The surface covered by this nanobody spanned helices, strands and connecting loops of a phage envelope protein from Flavobacteriaceae, mixing aromatic side chains with polar and acidic ones. All structures and binding effects described here were inferred by computation, and none was observed in an experiment.

Target sequence: MFTIEQIKEAHAKVQTGADFPNYIQDLIILGVKGYDTFINDGHVEYYGVNNYVVTSDEKYDVITVAPTANKERFIEFLVQHQEGQTDYLTFCNQAAQCGIAKWRVDIIEMTCTYLDQEEHEILIEKIPD

Starting nanobody: QVQLQESGGGLVAAGGSLRLSCAASGNVFSILITGWYRQAPGKERELVASIGRSGYLKYADSVKGRFTISRDNAKNTVYLAMASLKPEDTAVYYCAAATIRVVEFGVTSERDYDYWGQGTQVTVSS

This is the structural model for those sequences.
């Protein structure tokens, strides 16, 4: 079963988004099926078969996620971030203000799903190969 | 898949103008940023200008005030209007597109551009 240390080792090879396909291949080899990134503190849960889960440390002090999602405003912040206009923590604060509690990368489907605190799917993006 | 086709290059006298076009086809809705790169003989390829889905604009310092990037979404075409051309602007100009990114990573460098056109030659005579 994969460990947090093995995942950190794979992630350390990533310098830019262009390295993402190689990172995904490393995760597949480790047996990772997907991962959830939590907006409130930045920790990540990596899941595999048979309900196996490993959890990363928190990345930042807790931020409050708004109780109601604002999809249209979230999409604006998401595009700005993907274009490189904001750093990671700025994006996480913006997502929290828009009621996004986590995002889920599904490695099998190659999707990224953005979820509110009640697990409603606010936005689903197909990740291009 | 995205395909990019440049046009509009050619020979022009110093001080003149050209407009380059980059027509996109295929999965155009996946495009996040379209950029123009150029490569002069013996030099590395460099970013000239880019335009994001949000309208976010970037320009190389060497072209600010002389070049303008714009987009016609109805035609899926990005333009580079080049004015006050100098011999130093002589290069092959490439259109490039970066597609949607997982949120952990934004588009920060040439390596993040997934699709490239074949290039169009711009030659500025003195």
């Amino acid at each position: 079963m994969f460990t947090i240390e093995q995942i950190k080792e794979a992630h350390a090879k990533v310098q830019t988004g262009a390295d993402f396909p190689n990172y995904i291949q490393d995760l597949i080899i480790l047996g990772v099926k997907g991962y959830d990134t939590f907006i409130n503190d930045g920790h990540v849960e990596y899941y595999g078969v048979n309900n196996y889960v490993v959890t990363s440390d928190e990345k930042y002090d807790v931020i409050t996620v708004a109780p109601t999602a604002n999809k249209e405003r979230f999409i604006e912040f998401l595009v700005q971030h993907q274009e490189g206009q904001t750093d990671y923590l700025t994006f996480c604060n913006q997502a929290a203000q828009c009621g996004i509690a986590k995002w889920r990368v599904d490695i099998i489907e190659m999707t990224c799903t953005y979820l509110d605190q009640e697990e409603h799917e606010i936005l689903i993006e197909k990740i291009p190969d | 898949q995205v395909q990019l086709q440049e046009s509009g290059g050619g020979l022009v006298a110093a001080g003149g103008s050209l407009r380059l076009s980059c027509a996109a086809s295929g999965n155009v809705f996946s495009i996040l940023i379209t950029g123009w790169y150029r490569q002069a003989p013996g030099k590395e390829r460099e970013l000239v200008a880019s335009i994001g889905r949000s309208g976010y604009l970037k320009y190389a310092d060497s072209v600010k005030g002389r070049f303008t990037i714009s987009r016609d979404n109805a035609k899926n075409t990005v333009y580079l209007a080049m004015a006050s051309l100098k011999p130093e602007d002589t290069a092959v100009y490439y259109c490039a597109a970066a597609t949607i990114r997982v949120v952990e990573f934004g588009v920060t460098s040439e390596r993040d551009y997934d699709y490239w056109g074949q290039g169009t030659q711009v030659t500025v005579s003195s």

Residues were numbered sequentially along each chain, without an antibody numbering scheme. At the start, the binder's CDR1 and CDR2 gathered around target Q82, E83 and Q85, while CDR3 reached target F20, F91 and W103. Each candidate was built on the incumbent, the best design so far, and compared with it.

Following V102P in CDR3, the complex was predicted to be more stable. Proline kept valine's contacts with target F20 and I127 and added target V105, while binder E104 gained a hydrogen bond to target W103. Because proline restricts the backbone, it may have held the loop in a suitable shape. This candidate became the incumbent.

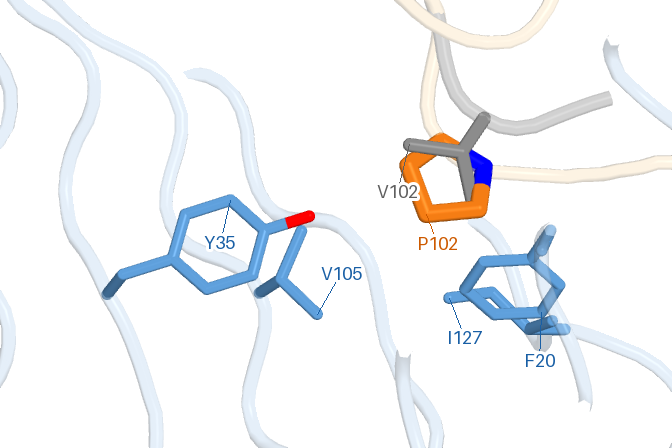
V102P near target F20, V105 and I127, with the old side chain gray, the new one orange and target residues blue. Dashes in these pictures mark polar contacts in a single prediction; only those that persist from model to model count as bonds in the text.

With F105W in place in CDR3, predicted binding fell. Tryptophan retained phenylalanine's contacts with target V14, G17, F20 and Y23 and added T16, but binder E104 no longer rested against target Y35. The larger ring may have displaced its neighbor, and the swap was dropped.

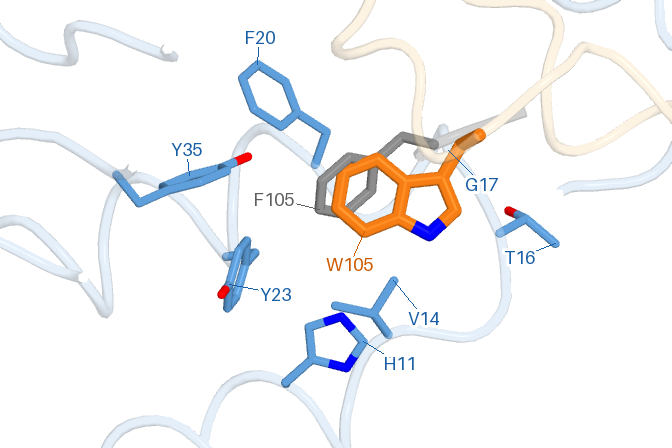
F105W among target V14, T16, G17, F20 and Y23.

The candidate with S30L in CDR1 and F105I was expected to bind far less readily. Leucine lost serine's contact with target P128, and isoleucine reached target T16 but gave up V14 and Y23. A branched side chain probably substituted poorly for a flat ring, though either swap could have been responsible. Neither was kept.

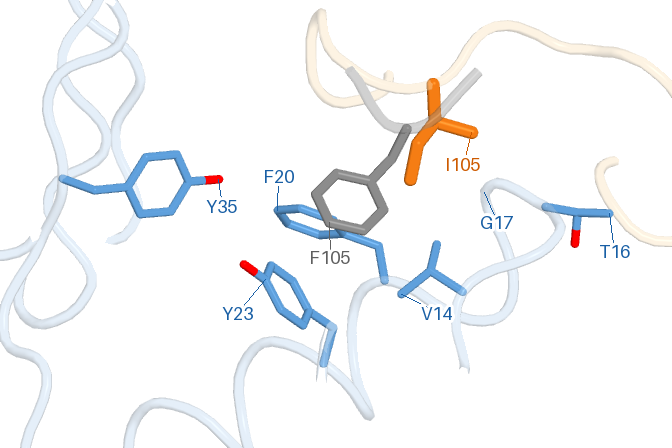
F105I beside target V14, T16, G17, F20 and Y23.

I33A in CDR1 sent predicted binding below the incumbent's. Isoleucine had leaned on target E83, whereas alanine made no lasting contact. Even an acidic residue offers a carbon stem to lie against, and alanine was presumably too short to use it. Isoleucine stayed.

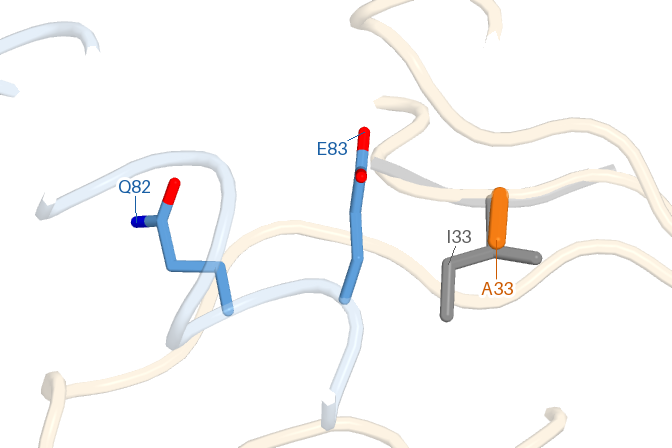
I33A next to target Q82 and E83.

Carrying P102L and R111W in CDR3, the modelled complex appeared far less stable than the incumbent. Leucine kept proline's partners and added target C112, but binder E104 lost its hydrogen bond to target W103. Tryptophan exchanged arginine's salt bridge with target D19 for contact with T16. The costs could not be separated, and both swaps were discarded.

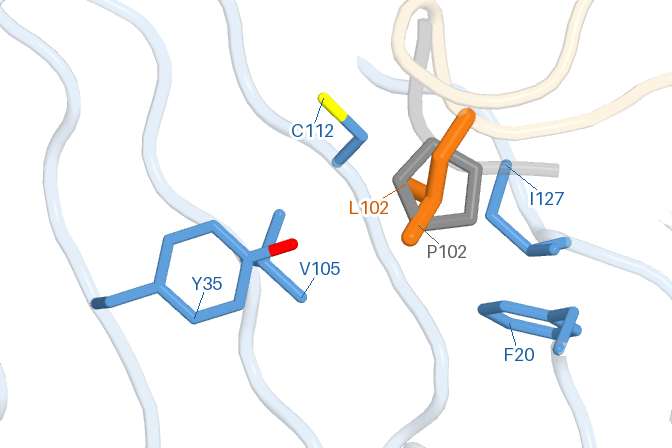
P102L near target F20, V105, C112 and I127.

Following E104L and F105I, the complex was computed to be much less stable. Glutamate had hydrogen-bonded to target Y35 and W103 and touched Y88; leucine, unable to form those side-chain bonds, merely touched W103. Isoleucine at binder 105 met only target T16. The result suggested that this aromatic patch needed polar partners as well as hydrophobic ones. The incumbent stood.

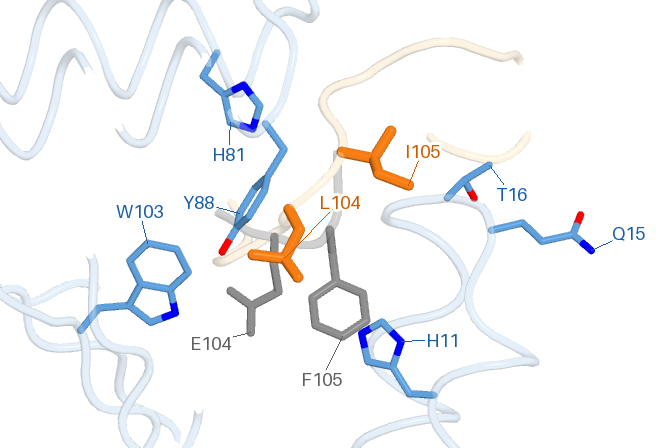
E104L and F105I near target T16, Y88 and W103, with the old binder overlaid on the new pose.

With F105T and D112F in CDR3, predicted binding dropped. The binder settled in a different position, with threonine leaving phenylalanine's site to hydrogen-bond to target Y88. At binder 112, aspartate's hydrogen bonds to target T16 and the backbone of G17 and A18 vanished, and phenylalanine found no regular partner. Both swaps were rejected.

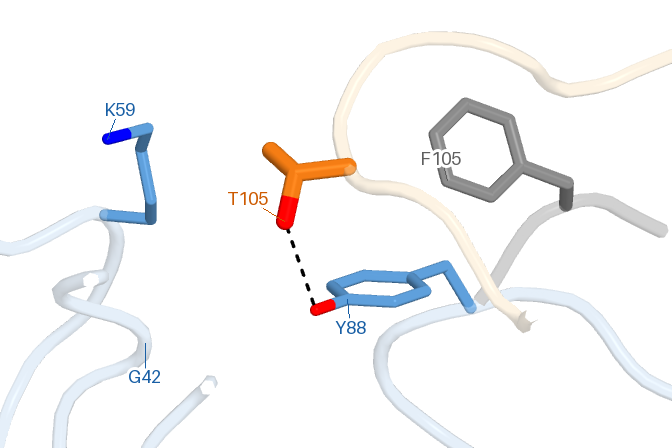
F105T near target G42, K59 and Y88, with the old binder overlaid on the new pose.

Given G55N in CDR2 and I100V in CDR3, the binder was expected to bind about as before. Binder 55 only grazed target E83 in either form. Valine kept isoleucine's contact with target E125 and added P128, a modest change that did not unseat the incumbent.

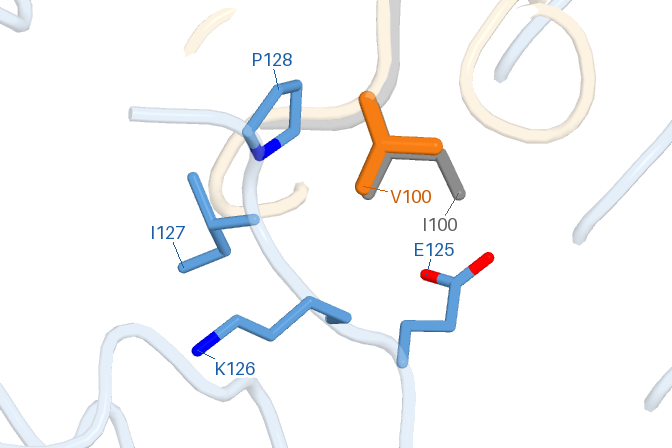
I100V beside target E125, K126, I127 and P128.

L32S in CDR1 with R53T in CDR2 brought predicted binding down. Serine replaced leucine's contact with target Q82 by a hydrogen bond to its backbone, and threonine added a bond to target E83. However, binder Y56 left E83 and binder R111 lost its salt bridge. New hydrogen bonds must compete with water and may have repaid little, so the incumbent remained.

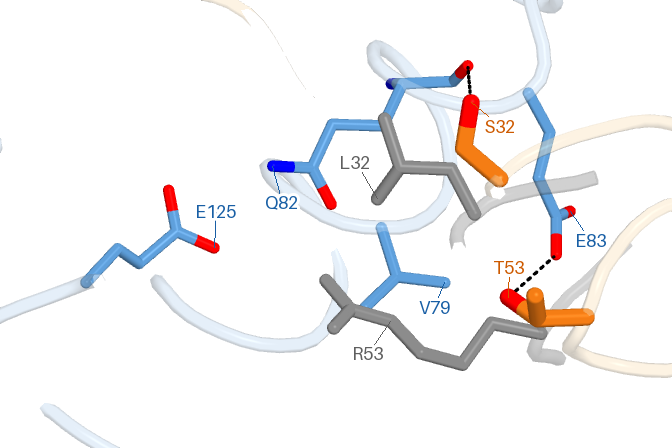
L32S and R53T near target V79, Q82 and E83.

Carrying R53K and Y56L in CDR2, the complex appeared less stable in the model. Lysine preserved the backbone hydrogen bond to target E83 and touched V79. Leucine kept tyrosine's contact with target Q85 but lost E83, a possible source of the decline. Neither swap went forward.

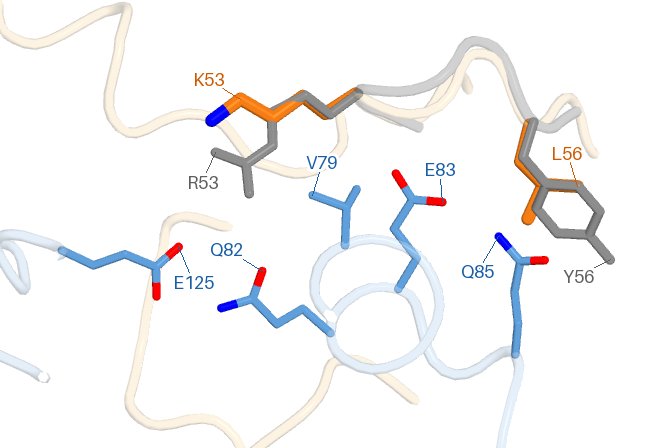
R53K and Y56L around target V79, E83 and Q85.

Following R111G, the complex was predicted to be about equally stable. The salt bridge to target D19 gave way to a hydrogen bond from glycine's backbone to target T16, and binder D112 lost its bonds to target T16 and A18. The salt bridge thus seemed dispensable, but the tie left the incumbent in place.

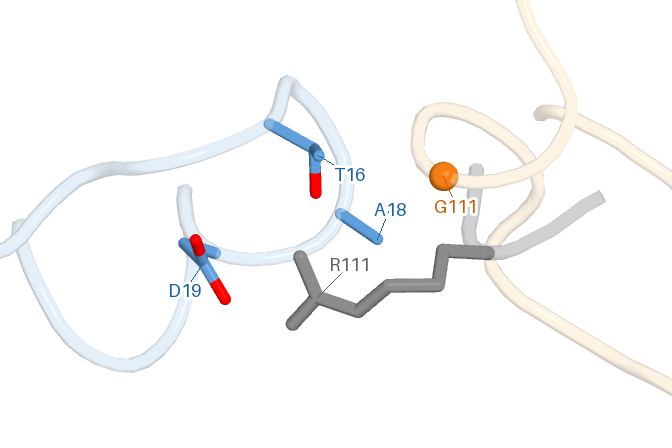
R111G near target T16, A18 and D19.

With V103P and R111G together in CDR3, predicted binding rose. Proline kept valine's contacts with target F91 and W103, lost L78, gained Y114 and made a backbone hydrogen bond to H81. Glycine again bonded to target T16. Since R111G alone had been neutral, the gain probably came from proline, a compact ring set among aromatics. The pair entered the new incumbent.

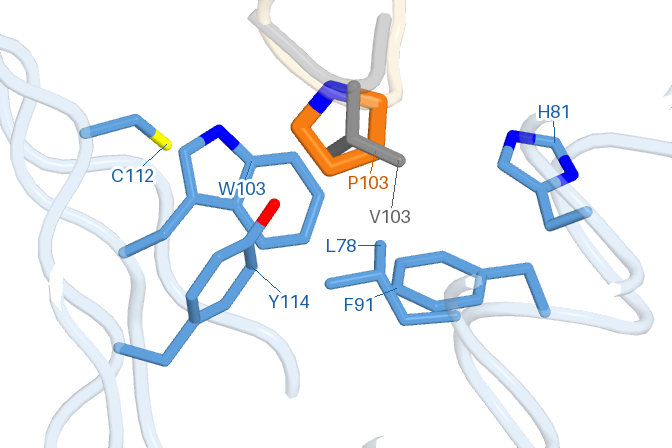
V103P among target L78, H81, F91, W103 and Y114.

Bearing S30I, the binder was expected to bind less readily. Isoleucine touched target P128 just as serine had, while binder R53 lost contact with target V79. These small changes did not clearly explain the decline. Serine was retained.

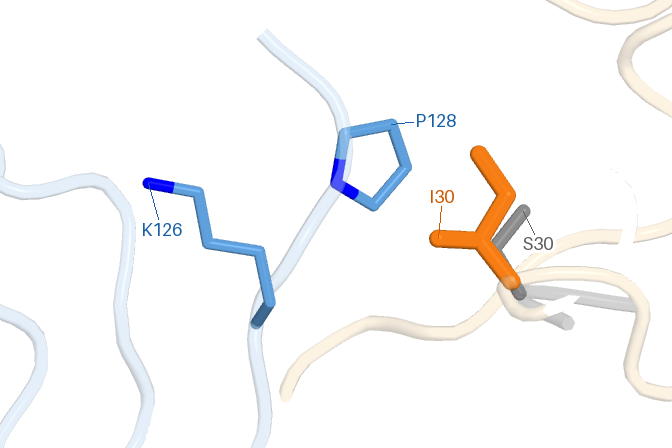
S30I beside target K126 and P128.

P103K with G111D put computed binding far below the incumbent's. Lysine kept proline's partners but brought a charge among aromatic rings and removed the backbone restraint. Aspartate lost glycine's bond to target T16 and only brushed T16 and A18. Either could have been costly, and both were set aside.

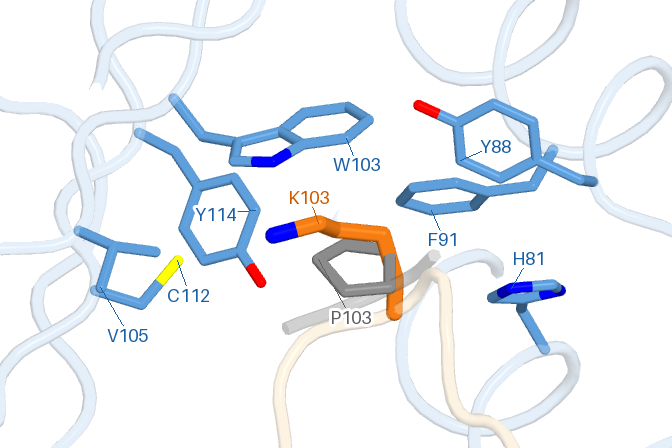
P103K among target H81, F91, W103 and Y114.

Carrying P103I and G111R, the modelled complex appeared far less stable. Isoleucine reached target L78 and Y88 but lost Y114 and the hydrogen bond to H81, and binder E104 drew away from the rings of target Y88 and W103. Arginine hardly met the target. Because arginine and glycine had tied earlier, losing proline was the likelier cause. The incumbent held.

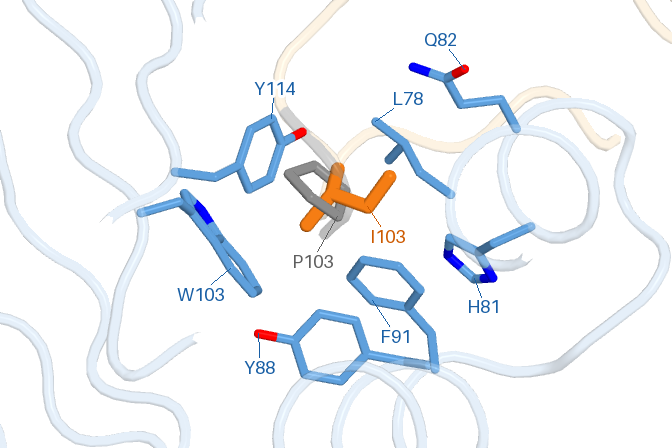
P103I near target L78, H81, Y88, F91 and W103.

Following I100W and G106E in CDR3, the complex was predicted to be more stable. Isoleucine had touched only target E125; tryptophan hydrogen-bonded to it and spread across target F20, C112, I127 and P128, although binder P102 lost target V105 and I127. Glycine had skimmed target G17, whereas glutamate bonded to the backbone of target Y88. Both plausibly helped, but neither was tested alone. This candidate became the incumbent.

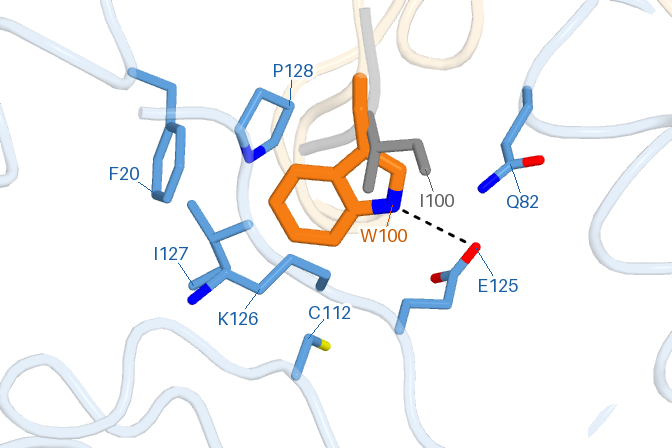
I100W among target F20, C112, E125, I127 and P128.

With P102I in place, predicted binding fell sharply. Both side chains touched target F20, so the local contact explained little. Farther away, binder R53 lost target V79 and its hydrogen bond to Q82, and binder Y56 lost target E83. As with valine and leucine earlier, the result was consistent with proline's value lying in loop shape. Proline stayed.

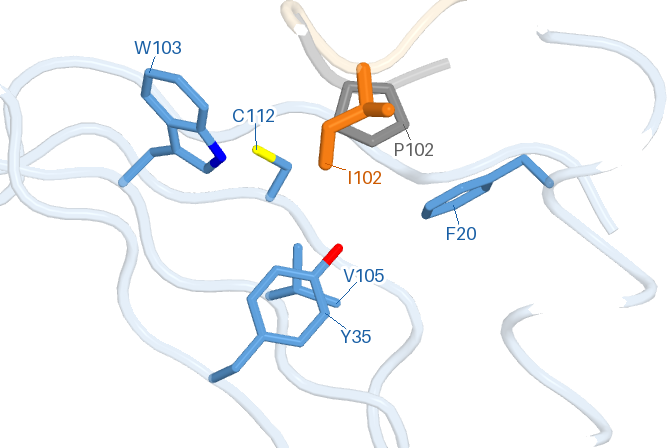
P102I near target F20, W103 and V105.

Given S54K in CDR2 and R101Y in CDR3, the binder was expected to bind much less readily. Lysine kept the backbone bond to target E83 and touched V79, but lost serine's side-chain hydrogen bond, and no salt bridge replaced it. Tyrosine left arginine's partner, target F20, for G17 and A18, while binder E104 lost its bond to target W103. Neither swap was adopted.

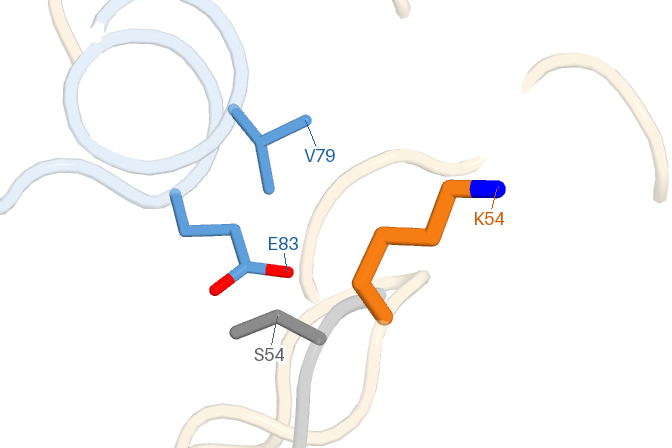
S54K beside target V79 and E83.

The best design overall therefore carried I100W, V102P, V103P, G106E and R111G. It was predicted to bind far better than the start, with a confidently modelled interface.

Final nanobody: QVQLQESGGGLVAAGGSLRLSCAASGNVFSILITGWYRQAPGKERELVASIGRSGYLKYADSVKGRFTISRDNAKNTVYLAMASLKPEDTAVYYCAAATWRPPEFEVTSEGDYDYWGQGTQVTVSS

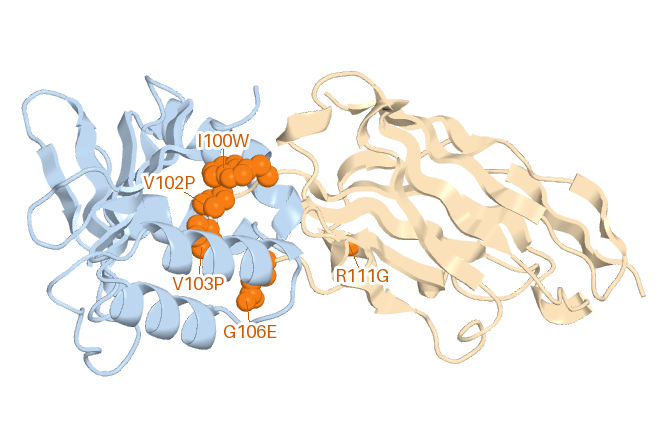
The final complex, with the target pale blue, the binder pale orange and side chains differing from the start as orange spheres.

For this target, the predictions favored an interface carried mainly by CDR3. Prolines at binder 102 and 103 sat against target F20 and against F91, W103 and Y114, respectively. Binder 104 appeared to need a hydrogen-bond acceptor for target Y35 and W103, and binder 105 a phenylalanine-sized ring near target V14, F20 and Y23. Tryptophan at binder 100 and glutamate at 106 were favored as a pair, while binder 111 needed no salt bridge.

Supporting positions did best unchanged: serine at binder 30, isoleucine at 33 and, on the weaker evidence of paired swaps, L32, R53, S54 and Y56 around target Q82 and E83, and D112 against the backbone of target G17. The predictions argued against replacing either proline, resizing the ring at binder 105, trading polar anchors for hydrophobic side chains, or assuming that more contacts meant tighter binding.